Side-chain edits in a minibinder against a Bacillales general stress protein

The surface that this binder covered on its target, a general stress protein from Bacillales, was a patch of loops, strand residues and one face of a helix. Phenylalanine, methionine, leucine and isoleucine made much of it hydrophobic, with arginines and lysines close by. All structures and binding effects described here came from a computational model, and none was measured.

The target sequence was: MQRIKTGEEWGKIVKQSKDQPILLLKFSMTCISSISALNEFKALNTNLLKYLVIVQMERDVSNSIEKELGVKHESPQFLILLNGKGIWQATHYKIKRTLLAEAIHAYVN

The starting binder, 78 residues long, was: SRAEANALAVRLLTAFIRWFLAGQRARLEAQGASPAEIAARLQEQQTPAHTDGWTPEEYRRARRLFPVLERLGFFDDD

Modelled complex:
């Protein structure tokens, strides 16, 4: 799992999503439910690339995700990214490793 | 252990969140905000302008806490 710290890094990830699905979590340092979501995301067993955005520290990246993918900002928010599009999402208490694994299976293979 | 390090990180961040929300609430109450306005403003912490309205102390504490969470492996896979 790697953090996205800059718009340049975000742009590279969007390009990488043309070749493979990418997993993204938007995390808030001021939201208790983000702690639970991060623990579920960390425990998720997958070979897909996992990326993390800390919305307070990487505000420009968080804004770009909302604007470029056309998704309403939520935190915590899990996204599956493919071909530069957010093809699936879960927010808040729905971010559970079993549901995330089911979505990956359904939408990735 | 990784579990002990993660538990410590969770406790530190939970303490920061409680302190942060209590401070934000207290300032809104002092400004005469209604309970509904307070609830709405605290929910705005999840918007694109996530550090707008943070005090310098809130920002400093978050910046100091973040490297500690990193060293504890809080942002690393299990």
């Amino acid at each position: 799992m790697q953090r996205i710290k800059t718009g340049e890094e975000w742009g590279k990830i969007v390009k990488q999503s043309k070749d493979q699905p990418i997993l993204l979590l938007k995390f808030s340092m001021t939201c208790i439910s983000s702690i639970s979501a991060l623990n579920e995301f960390k425990a998720l067993n997958t070979n897909l690339l996992k990326y993390l955005v800390i919305v307070q520290m990487e505000r420009d990246v968080s804004n770009s995700i909302e604007k470029e993918l056309g998704v309403k900002h939520e935190s915590p928010q899990f996204l599956i990214l493919l071909n530069g599009k957010g093809i699936w999402q879960a927010t808040h208490y729905k971010i559970k490793r079993t549901l995330l694994a089911e979505a990956i299976h359904a939408y990735v293979n | 252990s990784r579990a002990e390090a993660n538990a410590l990180a969770v406790r530190l961040l939970t303490a920061f969140i409680r302190w942060f929300l209590a401070g934000q609430r207290a300032r809104l109450e002092a400004q005469g905000a209604s309970p509904a306005e307070i609830a709405a403003r605290l929910q705005e912490q999840q918007t694109p302008a996530h550090t707008d309205g943070w005090t310098p102390e809130e920002y400093r504490r978050a910046r100091r806490l973040f490297p500690v969470l990193e060293r504890l492996g809080f942002f690393d896979d299990d």

Each candidate was made from the best design so far, called the reference, and compared with it. Edits were always in the binder, and residues of the target are marked as such.

Candidate 1 combined V10→T and D78→N. V10, in the first helix, rested against target I35, and the terminal D78 lay against target K42. Predicted binding was essentially unchanged, so the starting design remained the reference. T10 only grazed target I35, while N78 kept the contact with target K42. Neither snug packing at position 10 nor the side-chain charge at 78 seemed essential.

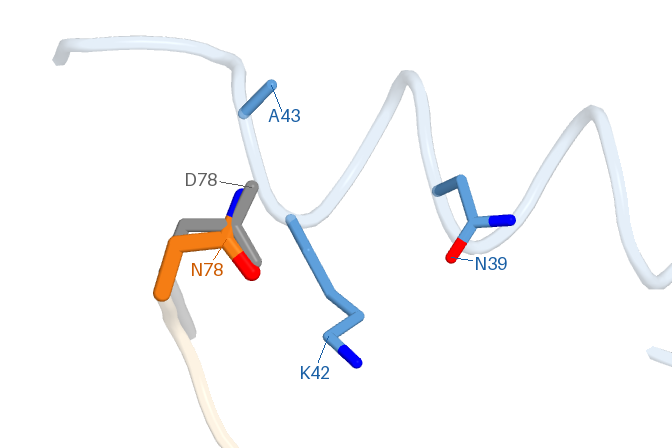
D78→N beside target N39, K42 and A43, with the old side chain gray, the new one orange and target residues blue. Dashes in these pictures mark polar contacts in a single prediction; the discussion ignores those that don't recur across predictions.

Candidate 2 carried I17→H, at a first-helix position nestled among target M29, T30, C31, I32 and I35. It was predicted to bind worse and was dropped. Histidine hydrogen-bonded to the backbone of target T30 but packed against only T30 and I32 of that group. The polar bond probably could not repay the lost hydrophobic packing.

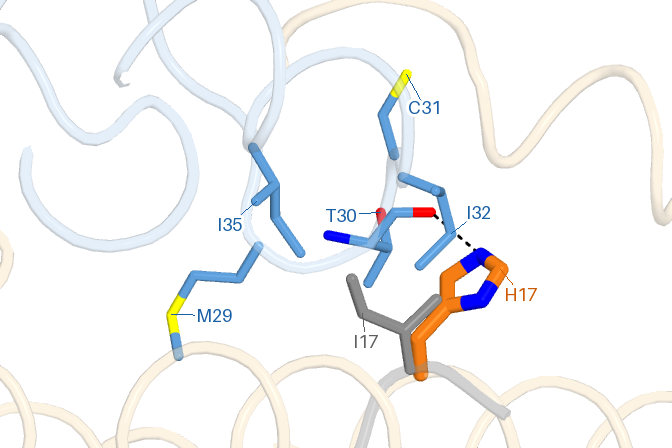
I17→H among target M29, T30, C31, I32 and I35.

Candidate 3 made L13→F, L65→Y, E70→D and F75→W. L13 touched target F27, M29 and I35, and L65 brushed target M29. E70 formed a salt bridge with target R3, while F75, in the tail, sat among target F27, L38, L52 and I54. The modelled interaction got weaker, and the reference stood. F13 and Y65 kept their predecessors' contacts, but the shorter D70 lost the salt bridge, and W75 exchanged target F27 for target R3. Either change could explain the result.

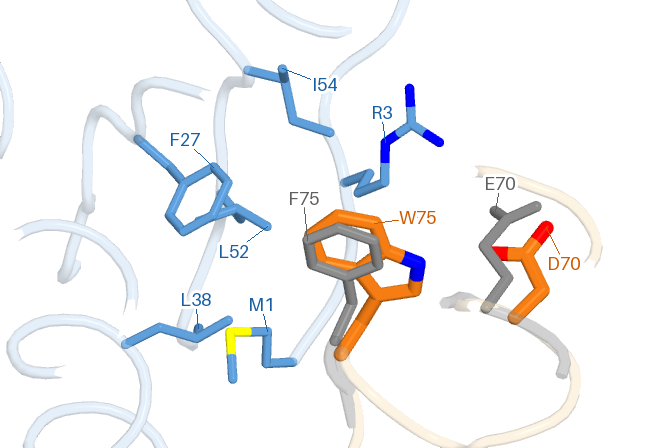
F75→W and E70→D with target R3, F27, L38, L52 and I54.

Candidate 4 tried T14→L, where threonine skimmed target I32 and I35. The edit was computed to be neutral and was not kept. Leucine packed against target I35, while binder I17 lost contact with target C31, so packing may simply have been redistributed.

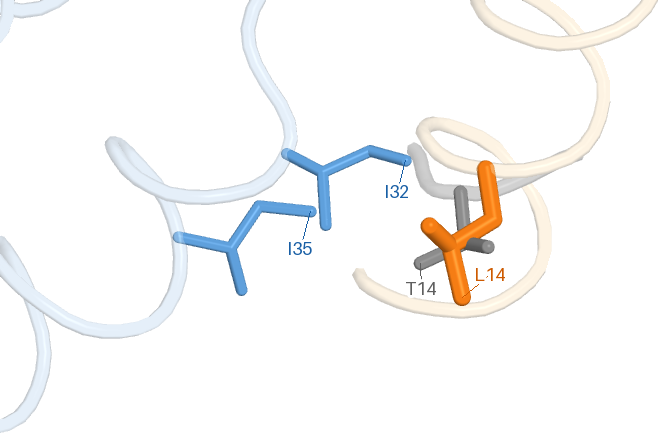
T14→L next to target I32 and I35.

Candidate 5 paired T51→Q with F66→Q. T51, in the middle loop, lay against target Q56, and F66, in the third helix, touched target R3, M29 and I54. The pair was predicted to boost binding and became the reference. Q51 added a hydrogen bond to the backbone of target Q56, and Q66 touched target R3, M29 and M57. Glutamine's longer reach at 51 was a plausible cause, although neither edit was tested alone.

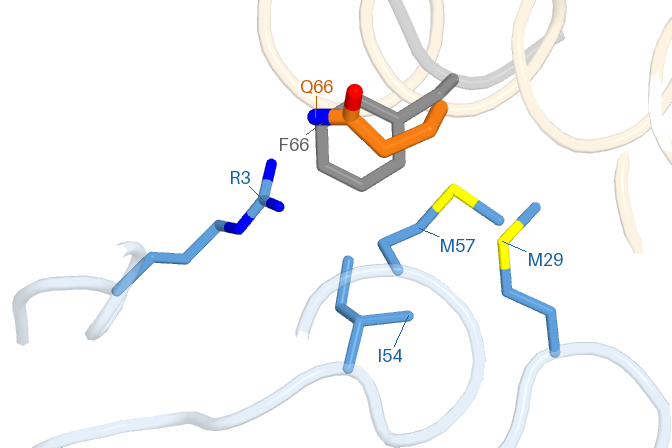
F66→Q with target R3, M29, I54 and M57.

Candidate 6 brought F20→Y, A49→I, F74→G and F75→M. F20 touched target T30, A49 touched target H73, and the two tail phenylalanines covered the patch around target F27 and L38. The predicted loss was large, and the set was discarded. The binder could not be placed reliably, leaving no new contacts to interpret. Removing both rings from a hydrophobic patch was a likely but unproven cause.

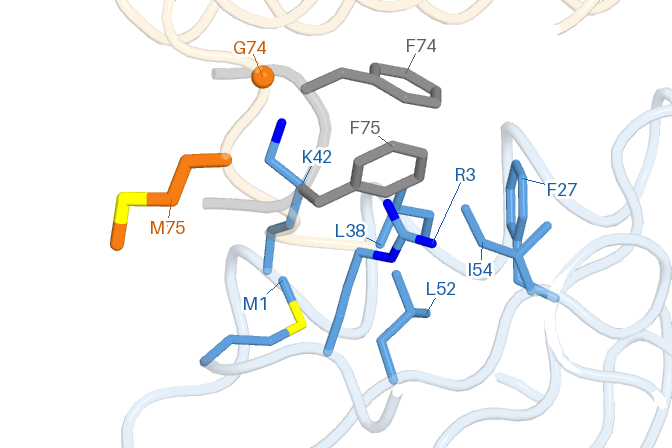
F75→M and F74→G laid onto the reference's pose, near target F27, L38, K42, L52 and I54.

Candidate 7 contained T14→M, E70→D, F75→I and D77→Y. T14 lightly touched target I32 and I35, E70 paired with target R3 and K5, and F75 occupied its hydrophobic site. D77 bonded to the backbone of target M1 and formed a salt bridge with target K50. Together the edits were computed to be unfavorable, and none was kept. M14 packed more closely and Y77 found backbone hydrogen bonds, but those salt bridges disappeared, and I75 fell short of target F27 and L38. The losses apparently outweighed the additions.

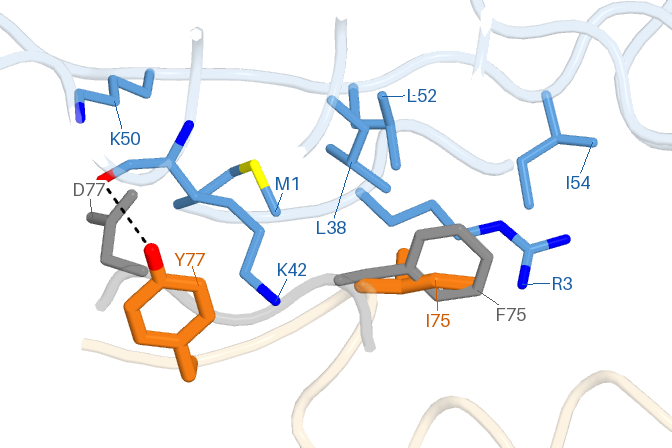
F75→I and D77→Y with target M1, L38, K42, K50, L52 and I54.

Candidate 8 made F74→Y. The old ring lay on target F27, I35 and L38, with its backbone hydrogen-bonded to target K42. The modelled interaction held steady, as did the reference. Tyrosine retained all of these contacts except target I35, suggesting that the site could accommodate a hydroxyl on the ring.

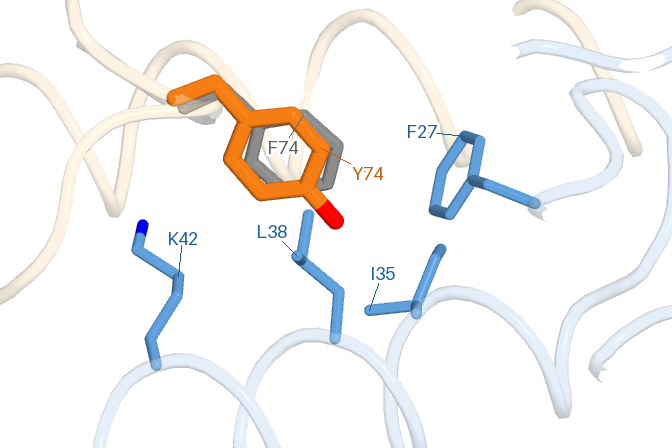
F74→Y beside target F27, I35, L38 and K42.

Candidate 9 joined Q66→M to F75→R. Q66 touched target R3, M29 and M57, and F75 touched target R3, F27, L38, L52 and I54. This candidate was predicted to bind far worse and was set aside. M66 still packed around target M29, but R75 left the hydrophobic site, and binder F74 and D77 lost hydrogen bonds to the target. Arginine was the likelier culprit, since burying a charge is costly, especially near other positive groups.

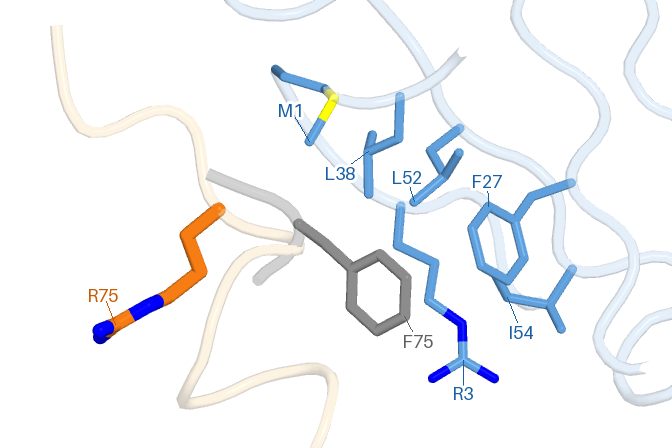
F75→R with target R3, F27, L38, L52 and I54.

Candidate 10 tested D78→Q. In this reference, D78 touched target K42 and A43 and shared a backbone hydrogen bond with the lysine. There was no appreciable predicted gain or loss, and D78 stayed. Glutamine kept only the contact with target A43, suggesting that the terminal bond contributed little.

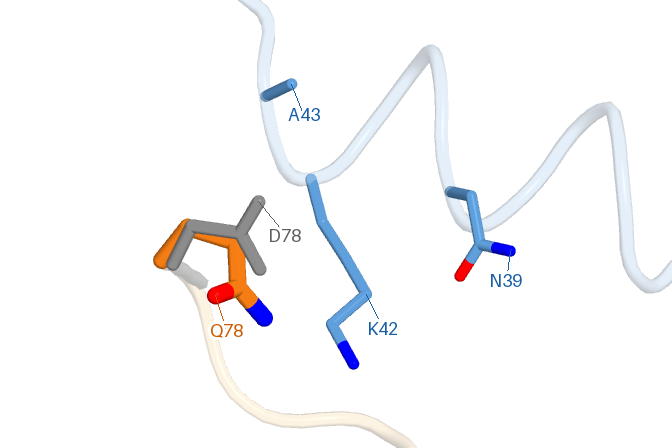
D78→Q near target N39, K42 and A43.

Candidate 11 introduced P48→Q in the second helix, where proline made only glancing contact with target H73. The modelled interaction got stronger, and this became the reference. The Q48 backbone hydrogen-bonded to target H73, binder T47 gained a backbone bond with target S75 and packing against target H92, and binder Q51 bonded to target R59. Proline lacks an amide hydrogen and restricts the backbone, so replacing it probably let this segment settle against the target.

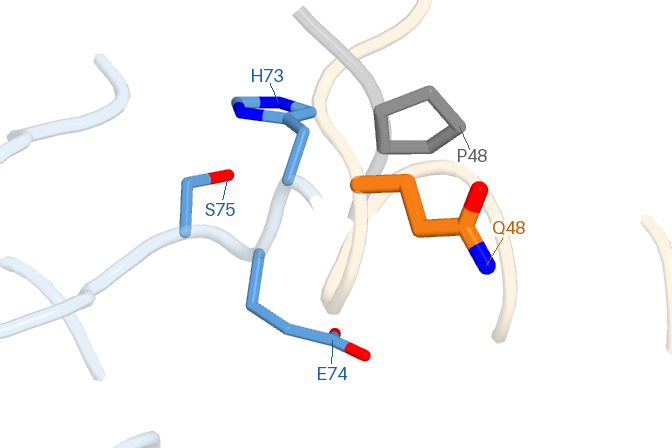
P48→Q beside target H73, E74 and S75.

Candidate 12 combined V10→M and D77→K. V10 touched target I35, and D77 engaged target M1 and K50. The edits were predicted to diminish binding and were dropped. M10 still met target I35, but K77 lost both the hydrogen bond and the salt bridge. Placing a positive charge beside target K50 was the most likely cause.

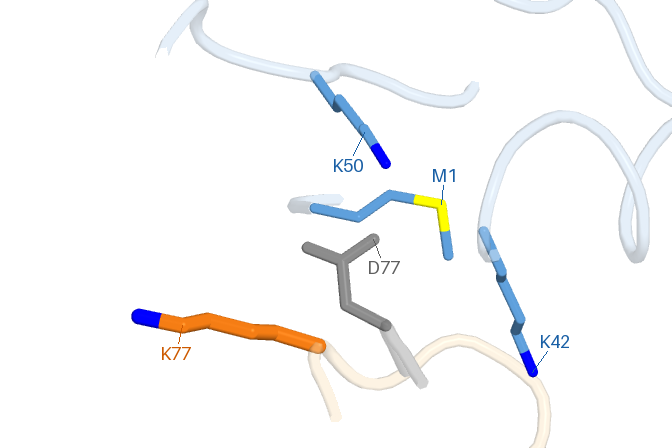
D77→K with target M1, K42 and K50.

Candidate 13 made A62→E, Q66→F, L69→Y and D76→P. In the third helix, A62 and L69 brushed target M29, A62 also brushed target M57, and Q66 packed against both methionines and target I54. D76 grazed target M1 and K42. A large predicted loss followed, leaving the reference in place. No trustworthy arrangement of the complex emerged, so contacts could not explain it. A charge beside the methionines, a crowding tyrosine or a stiffened tail could each have contributed.

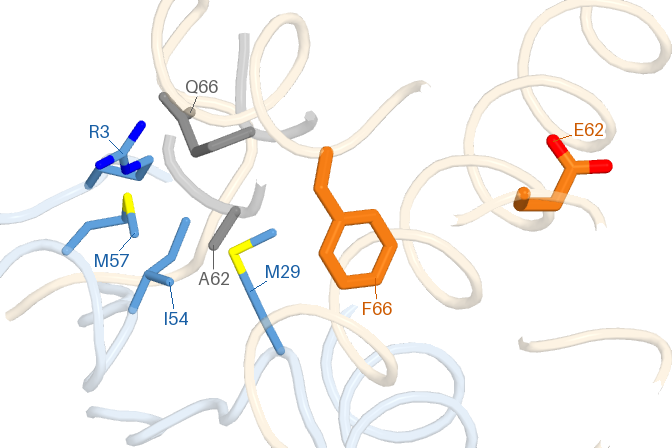
Q66→F and A62→E laid onto the reference's pose, with target R3, M29, I54 and M57.

Candidate 14 paired A49→G with D78→N. A49 touched target V55 and bonded through its backbone to target R59, while D78 lay against target K42 and A43. It was predicted to bind about as well as the reference and was not adopted. G49 kept its backbone bond, which needs no side chain, and N78 still touched target K42. Binder Q51 lost its hydrogen bonds while binder E70 gained a salt bridge with target K5, perhaps in compensation.

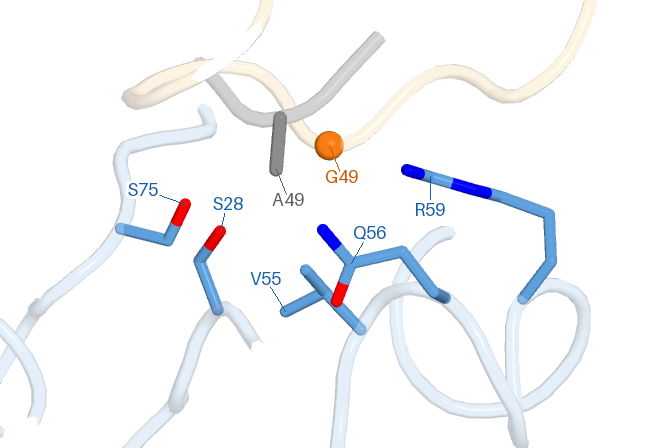
A49→G among target S28, V55, Q56, R59 and S75.

Candidate 15 carried Q46→Y, A49→L, Q51→Y and A62→W. Q46 hydrogen-bonded to the backbone of target T30, A49 and Q51 engaged the stretch from target V55 to R59, and A62 skimmed target M29 and M57. The set was computed to be strongly unfavorable and was rejected. The larger side chains found packing, including W62 against both methionines, but the old hydrogen bonds at 46, 49 and 51 vanished, and binder L13 lost target F27 and M29. Their combined bulk may have shifted the binder.

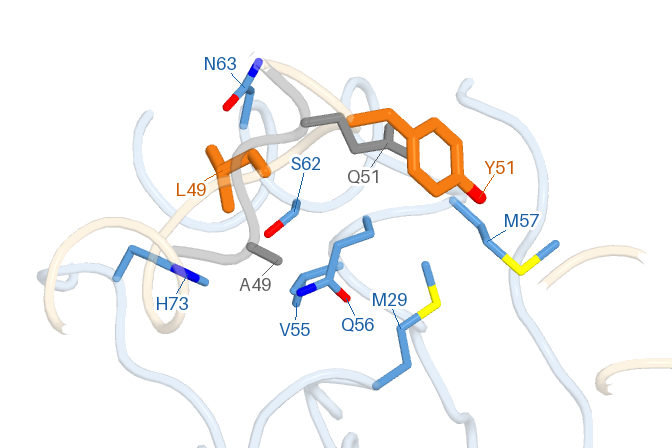
A49→L and Q51→Y near target M29, V55, Q56, M57, N63 and H73, with the old binder laid onto the new pose.

Candidate 16 isolated D78→N, at the residue lying against target K42 and A43. Predicted binding hardly moved, and the reference was retained. Asparagine touched only target K42 and lost the backbone bond to it, again suggesting an undemanding terminus.

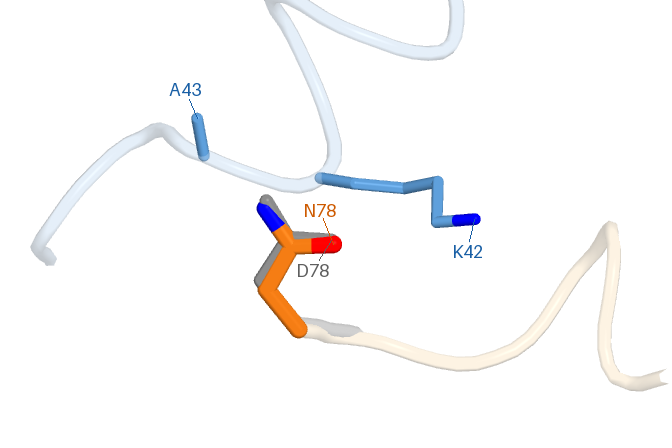
D78→N beside target K42 and A43.

Candidate 17 made D76→E, where aspartate scarcely reached target M1 and K42. The modelled interaction stayed level, so the edit was not carried forward. Glutamate made the same faint contacts, as might be expected for a conservative swap at the edge of an interface.

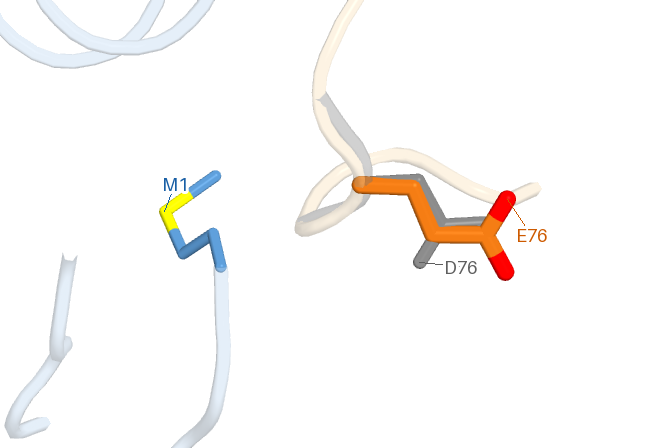
D76→E near target M1.

Candidate 18 combined A49→G, A62→F, Q66→F and D76→E. A49 met target V55 and R59, and Q66 touched target M29, I54 and M57. A62 only brushed those methionines, as D76 did target M1 and K42. The result was a predicted gain and a new reference. F62 packed against target M29, Q56 and M57, while F66 kept the glutamine's partners. G49 retained its bond to target R59, and the E76 backbone bonded to target K42. Aromatic rings pack well against methionine, and A49→G and D76→E had appeared in neutral candidates, so the phenylalanines plausibly helped, though no variant isolated them.

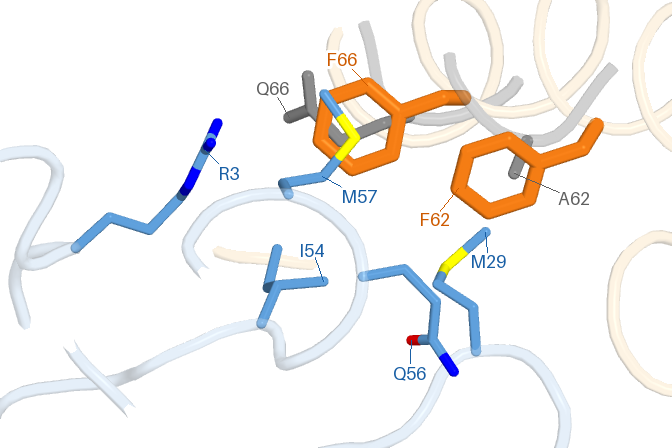
Q66→F and A62→F with target R3, M29, I54, Q56 and M57.

Candidate 18 was the best design overall, with a confidently modelled interface, and was predicted to bind far better than the start. It differed by P48→Q, A49→G, T51→Q, A62→F and D76→E, position 66 having returned to phenylalanine.

Its sequence was: SRAEANALAVRLLTAFIRWFLAGQRARLEAQGASPAEIAARLQEQQTQGHQDGWTPEEYRRFRRLFPVLERLGFFEDD

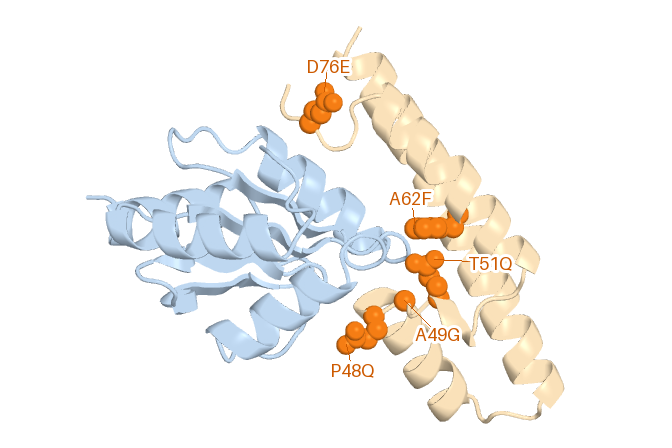
The whole final complex, with the target pale blue, the binder pale orange and side chains that differ from the start as orange spheres.

For this target, the predictions favored hydrophobic packing bordered by acidic residues. Binder L13 and I17 covered the region around target M29 and I35, F62 and F66 lay against target M29 and M57, and the tail covered target F27 and L38, with phenylalanine or tyrosine at 74 and phenylalanine at 75. The favored designs kept E70 and D77 opposite target R3 and K50, and had glutamines at 48 and 51 with a small residue at 49, allowing hydrogen bonds around target Q56 and R59. Positions 10, 14, 76 and 78 tolerated modest edits. The predictions argued against histidine at 17 and proline at 48. Less directly, because these edits came in groups, they also argued against replacing F75, especially with a charged residue, shortening E70, removing or reversing the charge at 77, and crowding positions 46 to 51 with bulky side chains.